Researcher: This site on a bacterial GIY-YIG nuclease family protein mixes hydrophobic helical surface with charged side chains. How does a 68-residue minibinder cover the one while accommodating the other?

The target is: MYIWVNMDKFEKEARKIISEISEVLGKEILSTSYRFEFLGIPHSAPKSLDNGKMAIYIFKYKDTYLKIGKVGAKSKARYTSQHYSPKSSISNLAKSILKDEVFSISHSITKENVGQWIKDNCQRINILIDEELGRLALSLIEAALHYKYNPKYEG

The starting binder is: MKRVSAESRARGRAIVNRVFAVLEASGFRVSERRIRLLILLAQLSNAIDDGDQAEFDRLYRALEEELR

Backbone model:
């Protein structure tokens, strides 16, 4: 299935990006200091972000990257629930989908169903990264992924 | 919680794309300019996360200068 082949390709490409960031920072990033989680379709929102971890999260619908974001060790709501709810005052995936009227109308997405629609229809990929690698590494990796995959919605 | 302005967030996204486009087009390999641009980008991202408008403005100007 071409969808699952794309997940292997994503991990390989992302690992190469992380290796390049390591060279830029002059800092070794061991393969054991980060890991990938692939949440299928349907998926559940993560319940928590483990202590000592930072994360990059990616939402993908079919061949389209919808959103790529990051969360530091202190800010856990963006990792768990925030992107599935249209109620937040902070920009999130649910609100971005609803503002995209061509997309939301064509897929029968409403304020009432957008959270569940994301769970039922979008892949979610998390890259869990040891906190001690620092905010600079997290921000560079996210920026490079943003450039490479050009997600439909911003932060 | 403090946030940089909506205009600043949009300009930040745009200048990130400009930096990567320059790096890709010029074929920098490994150079001091490539390192400076990437460090400035990471610092800009952190200023956005921190809601630090003054630091955002400083870093944005530094990026524009480096890009000429």

Modeller: Each variant makes one substitution in the parent sequence, the best binder so far, and only improvements carry forward. All structures and binding effects here are computed, not measured.

Researcher: Ala21Leu, in the binder's first helix, would impair recognition of the target. True?

Modeller: Not true; predicted recognition stays steady. Alanine only grazes target Tyr147, whereas leucine rests against it, but the added contact brings no clear benefit.

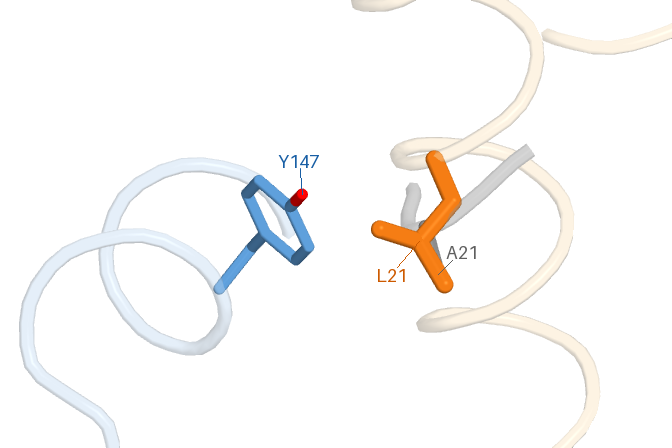
Ala21Leu beside target Tyr147, with the old side chain gray, the new one orange and target residues blue. Dashes in these pictures mark polar contacts in a single prediction; the text follows the consensus of the predictions, so the two can differ.

Researcher: What does Val16Ser, in the same helix, do to the strength of the complex?

Modeller: It greatly strengthens the modelled complex and enters the parent sequence. Both side chains merely brush target Ala143, but binder Asn17 and Ala21 now pack against target Tyr147, and binder Ser45 gains a hydrogen bond to target Ser139. The smaller residue may let the helix settle closer.

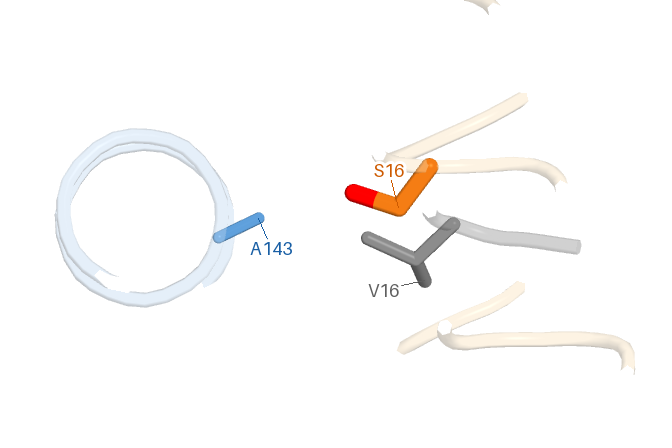
Val16Ser beside target Ala143.

Researcher: Does the binder bind better with Arg13Ala, also in the first helix?

Modeller: No, predicted binding is worse. Arginine forms a salt bridge with target Glu142 and lies against target His146. Alanine, short and uncharged, keeps no steady contact.

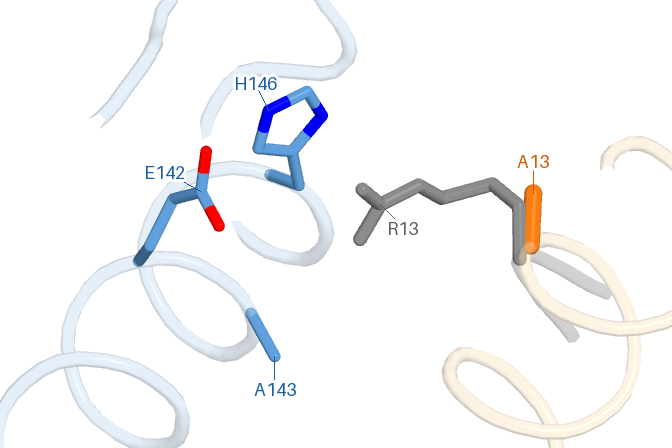
Arg13Ala with target Glu142, Ala143 and His146.

Researcher: Does Ala42Leu, in the second helix, disrupt association with the target?

Modeller: Yes, predicted association is disrupted. Both residues meet target Leu136 and Leu140, but despite gains elsewhere, binder Asn46 loses its hydrogen bond to target Ser139. The extra bulk may shift a closely fitted helix.

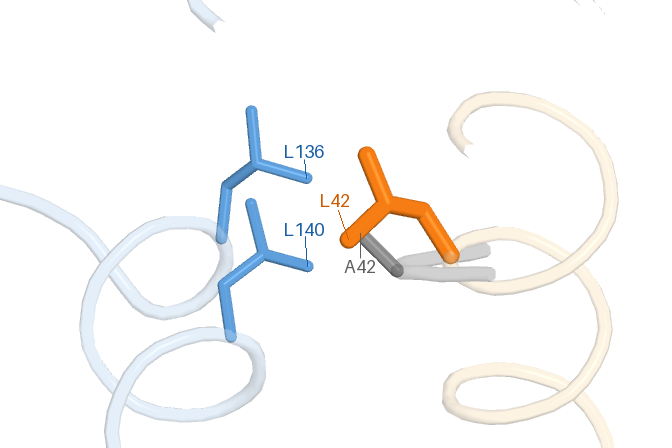
Ala42Leu with target Leu136 and Leu140.

Researcher: Ala21Met would impair recognition. True?

Modeller: Not true; recognition is predicted to improve, and Met21 joins the parent sequence. Like alanine, it packs against target Tyr147, while binder Arg13 gains a hydrogen bond to target His146 and binder Phe28 reaches target Val24. Flexible methionine may fit better than branched leucine, although the leucine variant has a different parent sequence.

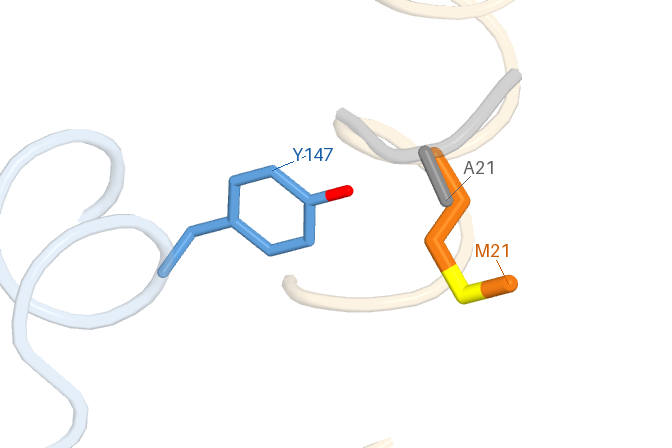
Ala21Met beside target Tyr147.

Researcher: What does Leu38Tyr, in the second helix, do to the strength of the complex?

Modeller: It is expected to weaken it. Leucine nestles among target Val24, Leu25 and Leu140. Tyrosine trades target Leu25 for Ile21, and binder Arg34 replaces Phe28 against target Val24. The larger ring probably suits this hydrophobic patch less well.

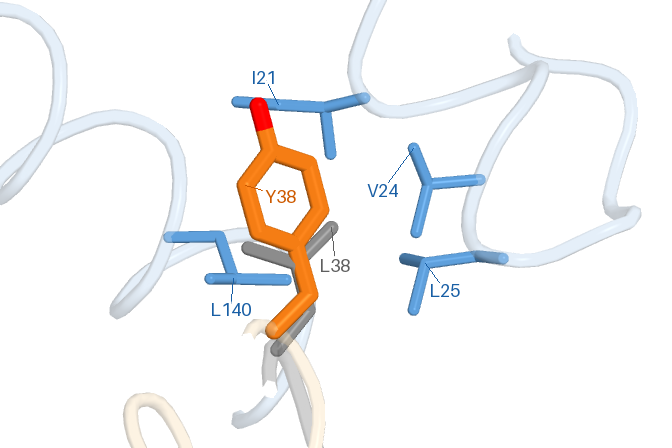
Leu38Tyr with target Ile21, Val24, Leu25 and Leu140.

Researcher: Does the binder bind better with Phe20Met, in the first helix?

Modeller: No, predicted binding is far worse. Both side chains touch target Ala143, Ala144 and Tyr147, so the contacts alone don't explain it. A rigid, flat ring may cover the small alanines more fully than a flexible chain can.

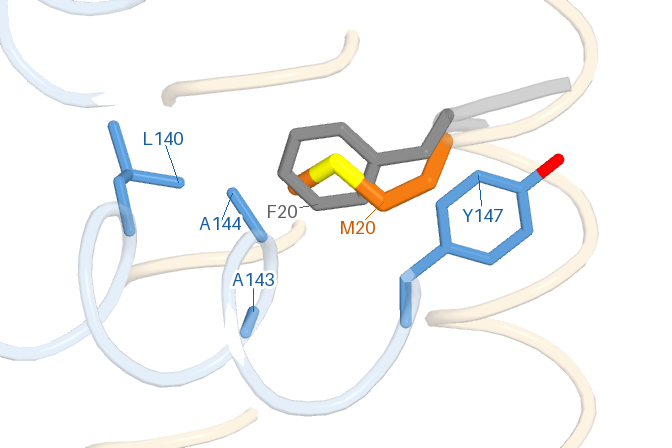
Phe20Met with target Leu140, Ala143, Ala144 and Tyr147.

Researcher: Does Glu24Pro, further along that helix, disrupt association?

Modeller: Yes, modelled association is severely disrupted. Glutamate lies against target Tyr147 and hydrogen-bonds to it; proline does neither. Binder Phe28 and Leu38 also lose touch with target Val24 and Leu25, respectively. Lacking a backbone amide hydrogen, proline may distort the helix too.

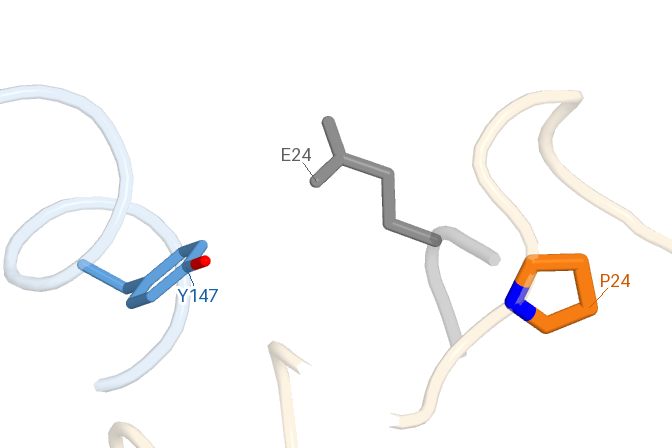
Glu24Pro beside target Tyr147.

Researcher: Asp50Arg, in the second helix, would impair recognition. True?

Modeller: Not true; computed recognition holds steady. The salt bridge to target Arg135 disappears, as does binder Asn46's packing against that residue, and the new arginine finds no lasting partner. The bridge may be worth little, as is common where water competes for the charges.

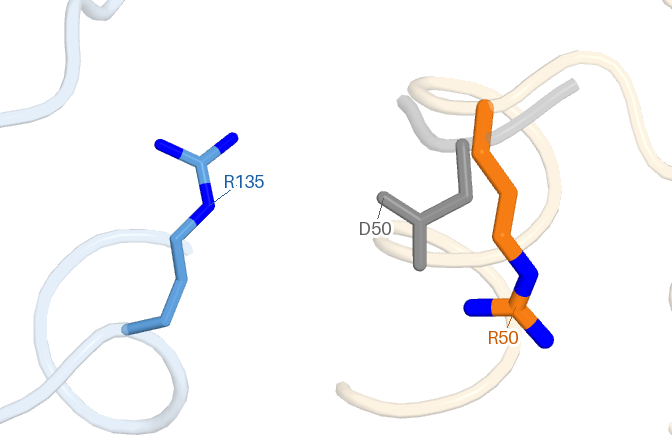
Asp50Arg beside target Arg135.

Researcher: What does Asn17Leu, in the first helix, do to the strength of the complex?

Modeller: It greatly weakens the predicted complex. Leucine preserves asparagine's contact with target Tyr147, but binder Arg13 abandons target His146 for target Glu154. The branched hydrophobic side chain may disturb this neighbour one helical turn away.

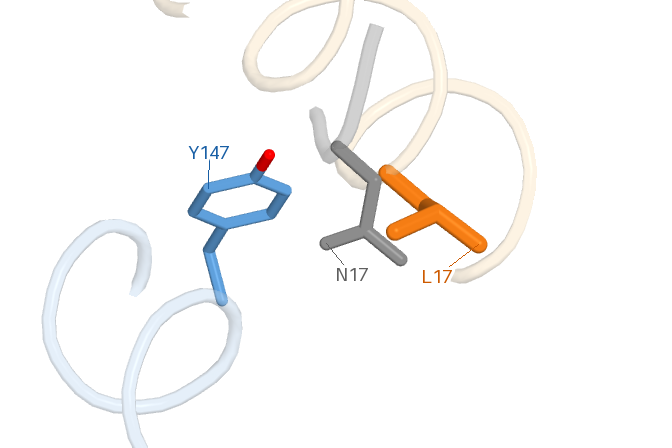
Asn17Leu beside target Tyr147.

Researcher: Does the binder bind better with Asp49Pro, in the second helix?

Modeller: No, it is expected to bind worse. Aspartate forms salt bridges with target Lys70 and Arg135, whereas proline only skims the latter. Binder Ser45 also loses its hydrogen bond to target Lys70. Lost charge and helix strain could both contribute.

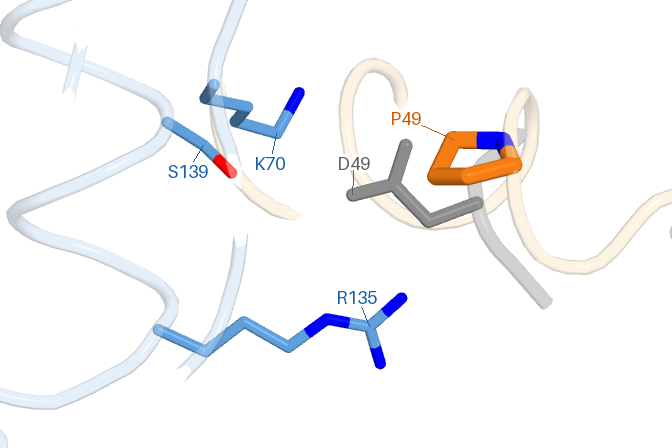
Asp49Pro with target Lys70, Arg135 and Ser139.

Researcher: Does Arg13Met disrupt association?

Modeller: Yes, predicted association suffers badly. Arginine's hydrogen bond and packing with target His146 give way to methionine resting against target Glu154. Together with the alanine variant, this suggests that a nonpolar side chain, short or long, is inadequate here.

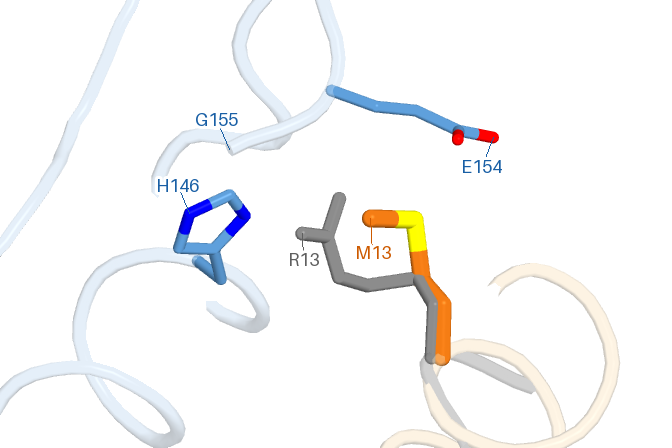
Arg13Met with target His146, Glu154 and Gly155.

Researcher: Phe20Val would impair recognition. True?

Modeller: True, predicted recognition is greatly impaired. Phenylalanine covers target Ala143, Ala144 and Tyr147, but with valine the binder cannot be placed reliably, so its contacts are unknown. As with methionine, the missing aromatic ring is a plausible cause.

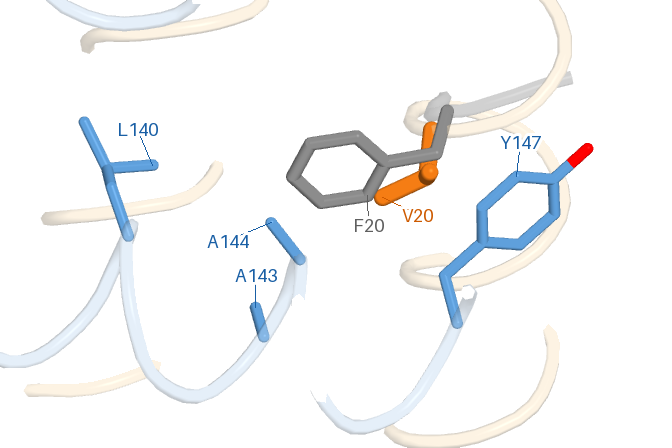
Phe20Val laid onto the parent sequence's pose, with target Leu140, Ala143, Ala144 and Tyr147.

Researcher: What does Asn46Glu, in the second helix, do to the strength of the complex?

Modeller: Nothing notable is predicted. Asparagine touches target Arg135 and hydrogen-bonds to target Ser139. Glutamate exchanges that bond for a salt bridge with target Arg135 and packing against target Leu136. The gains and losses may cancel.

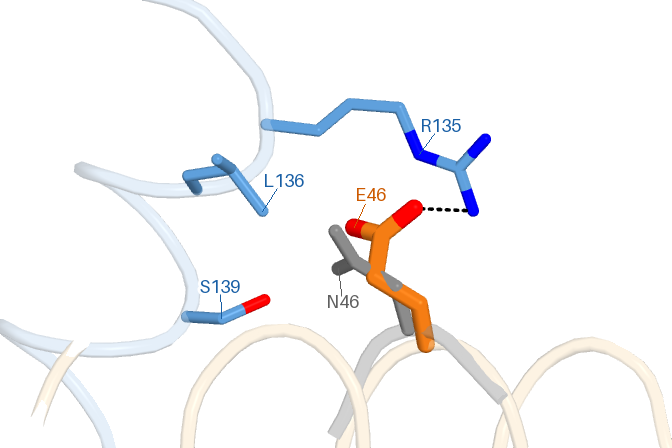
Asn46Glu with target Arg135, Leu136 and Ser139.

Researcher: Does the binder bind better with Leu41Trp, in the same helix?

Modeller: No, computed binding is far worse. Leucine sits against target Leu140, while the tryptophan variant has no trustworthy bound arrangement. Its double ring may be too large for the space.

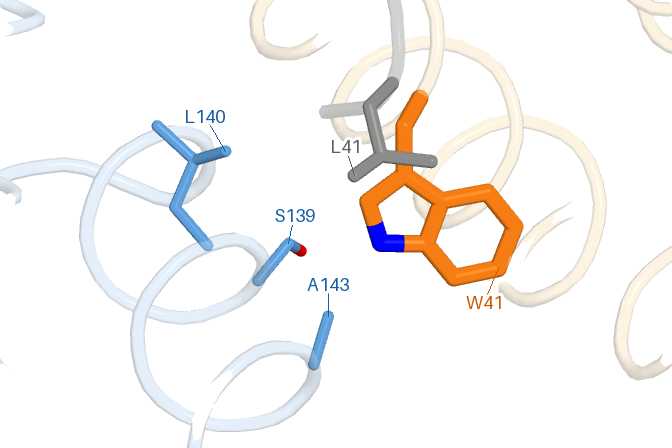
Leu41Trp with target Ser139, Leu140 and Ala143.

Researcher: Does Val30Ala, in the loop between the binder's helices, disrupt association?

Modeller: No, predicted association is strongly promoted, and Ala30 enters the parent sequence. Both residues contact target Val24, and binder Asn46 gains a hydrogen bond to target Arg135. A smaller loop residue may let the binder seat better, though the contacts hardly explain so large a gain.

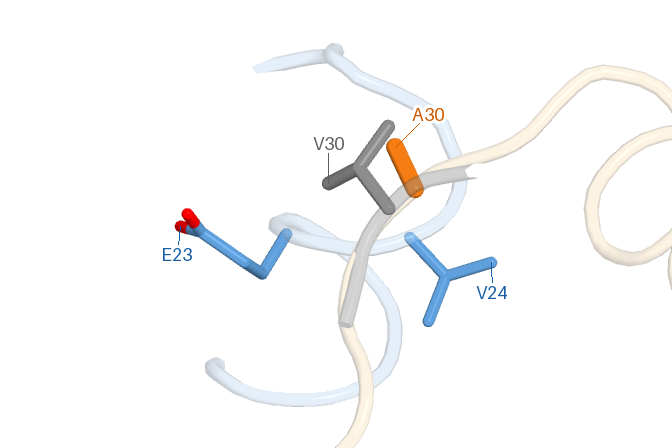
Val30Ala with target Glu23 and Val24.

Researcher: Phe28Lys, in that loop, would impair recognition. True?

Modeller: True, modelled recognition is impaired. Phenylalanine leans on target Glu20 and Val24, whereas lysine holds no steady contact, even with that glutamate. Binder Arg9, Ala30 and Leu38 lose contacts too, suggesting that the ring helps position more than the loop.

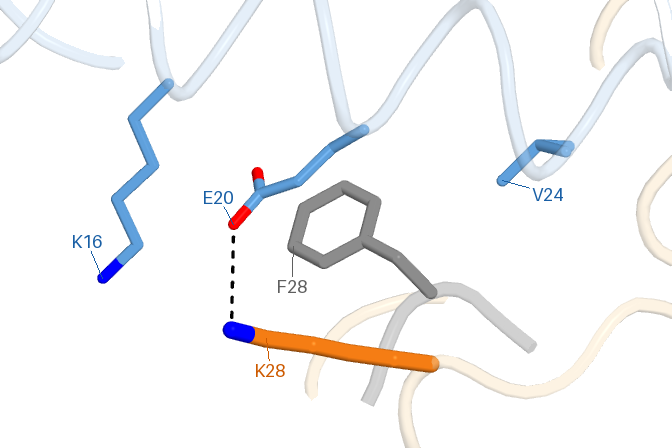
Phe28Lys with target Lys16, Glu20 and Val24.

Researcher: What does Leu38Glu do to the strength of the complex?

Modeller: It sharply weakens the predicted complex, and the binder sits differently. Glutamate leaves target Val24 and Leu25, instead contacting target Ser139 and Leu140, with hydrogen bonds to the serine and the leucine's backbone. The cost of burying a charge in the hydrophobic patch probably drives the shift.

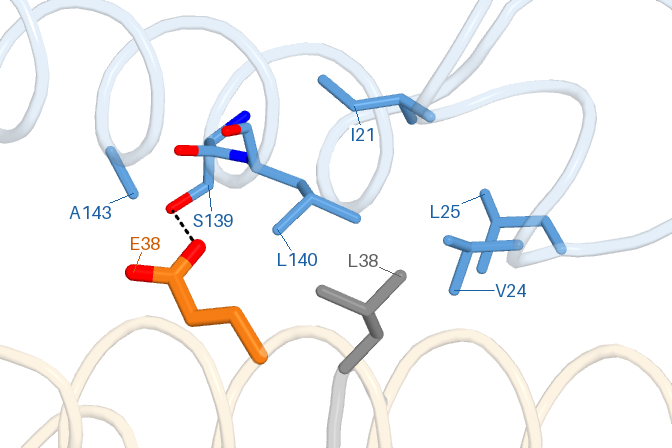
Leu38Glu with target Val24, Leu25, Ser139 and Leu140.

Researcher: Does the binder bind better with Arg13Lys?

Modeller: No, predicted binding is about the same, so arginine stays. Lysine hydrogen-bonds to target Asn150 instead of His146, and binder Leu41 loses contact with target Leu140. Since alanine and methionine both do worse, a long, positively charged hydrogen-bond donor seems to matter more than its exact partner.

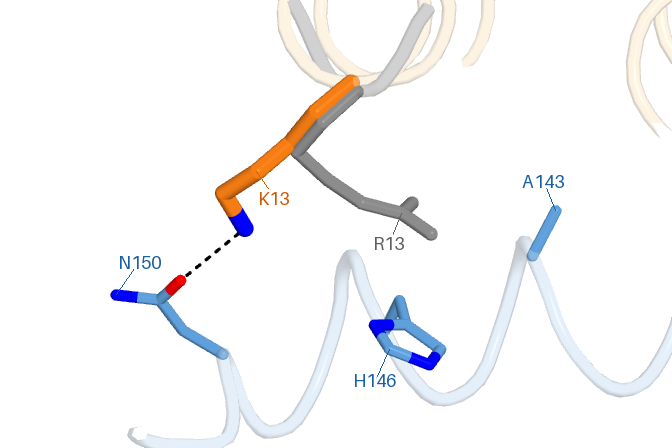
Arg13Lys with target Ala143, His146 and Asn150.

Researcher: Which variant is best overall?

Modeller: The one combining Val16Ser, Ala21Met and Val30Ala. Its interface is confidently modelled, and it is predicted to bind far better than the starting binder.

Its sequence is: MKRVSAESRARGRAISNRVFMVLEASGFRASERRIRLLILLAQLSNAIDDGDQAEFDRLYRALEEELR

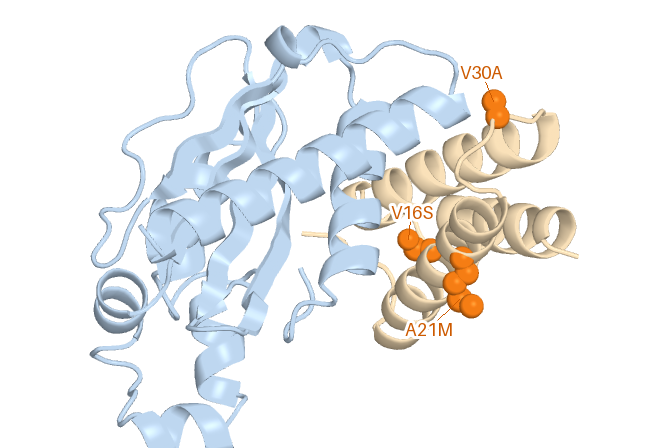
The whole final complex, with the target pale blue, the binder pale orange and side chains that differ from the start as orange spheres.

Researcher: What does this target want from a binder?

Modeller: The predictions favor a closely fitted hydrophobic centre. The binder's aromatic Phe20 covers target Ala143, Ala144 and Tyr147, with binder Asn17, Met21 and Glu24 surrounding that tyrosine. Binder Leu38 and Leu41 meet target Leu140, while binder Phe28 and Leu38 cover target Val24. Small side chains are favored at binder positions 16, 30 and 42.

Around that centre, they favor arginine or lysine at binder position 13, and aspartate at 49 facing target Lys70, though its only comparison is proline. Binder positions 46 and 50 each tolerate a change of charge. They argue against proline in the contacting helices, extra bulk at 38, 41 or 42, leucine at 17, losing the ring at 20, and replacing the hydrophobic residues at 28 or 38 with charged ones.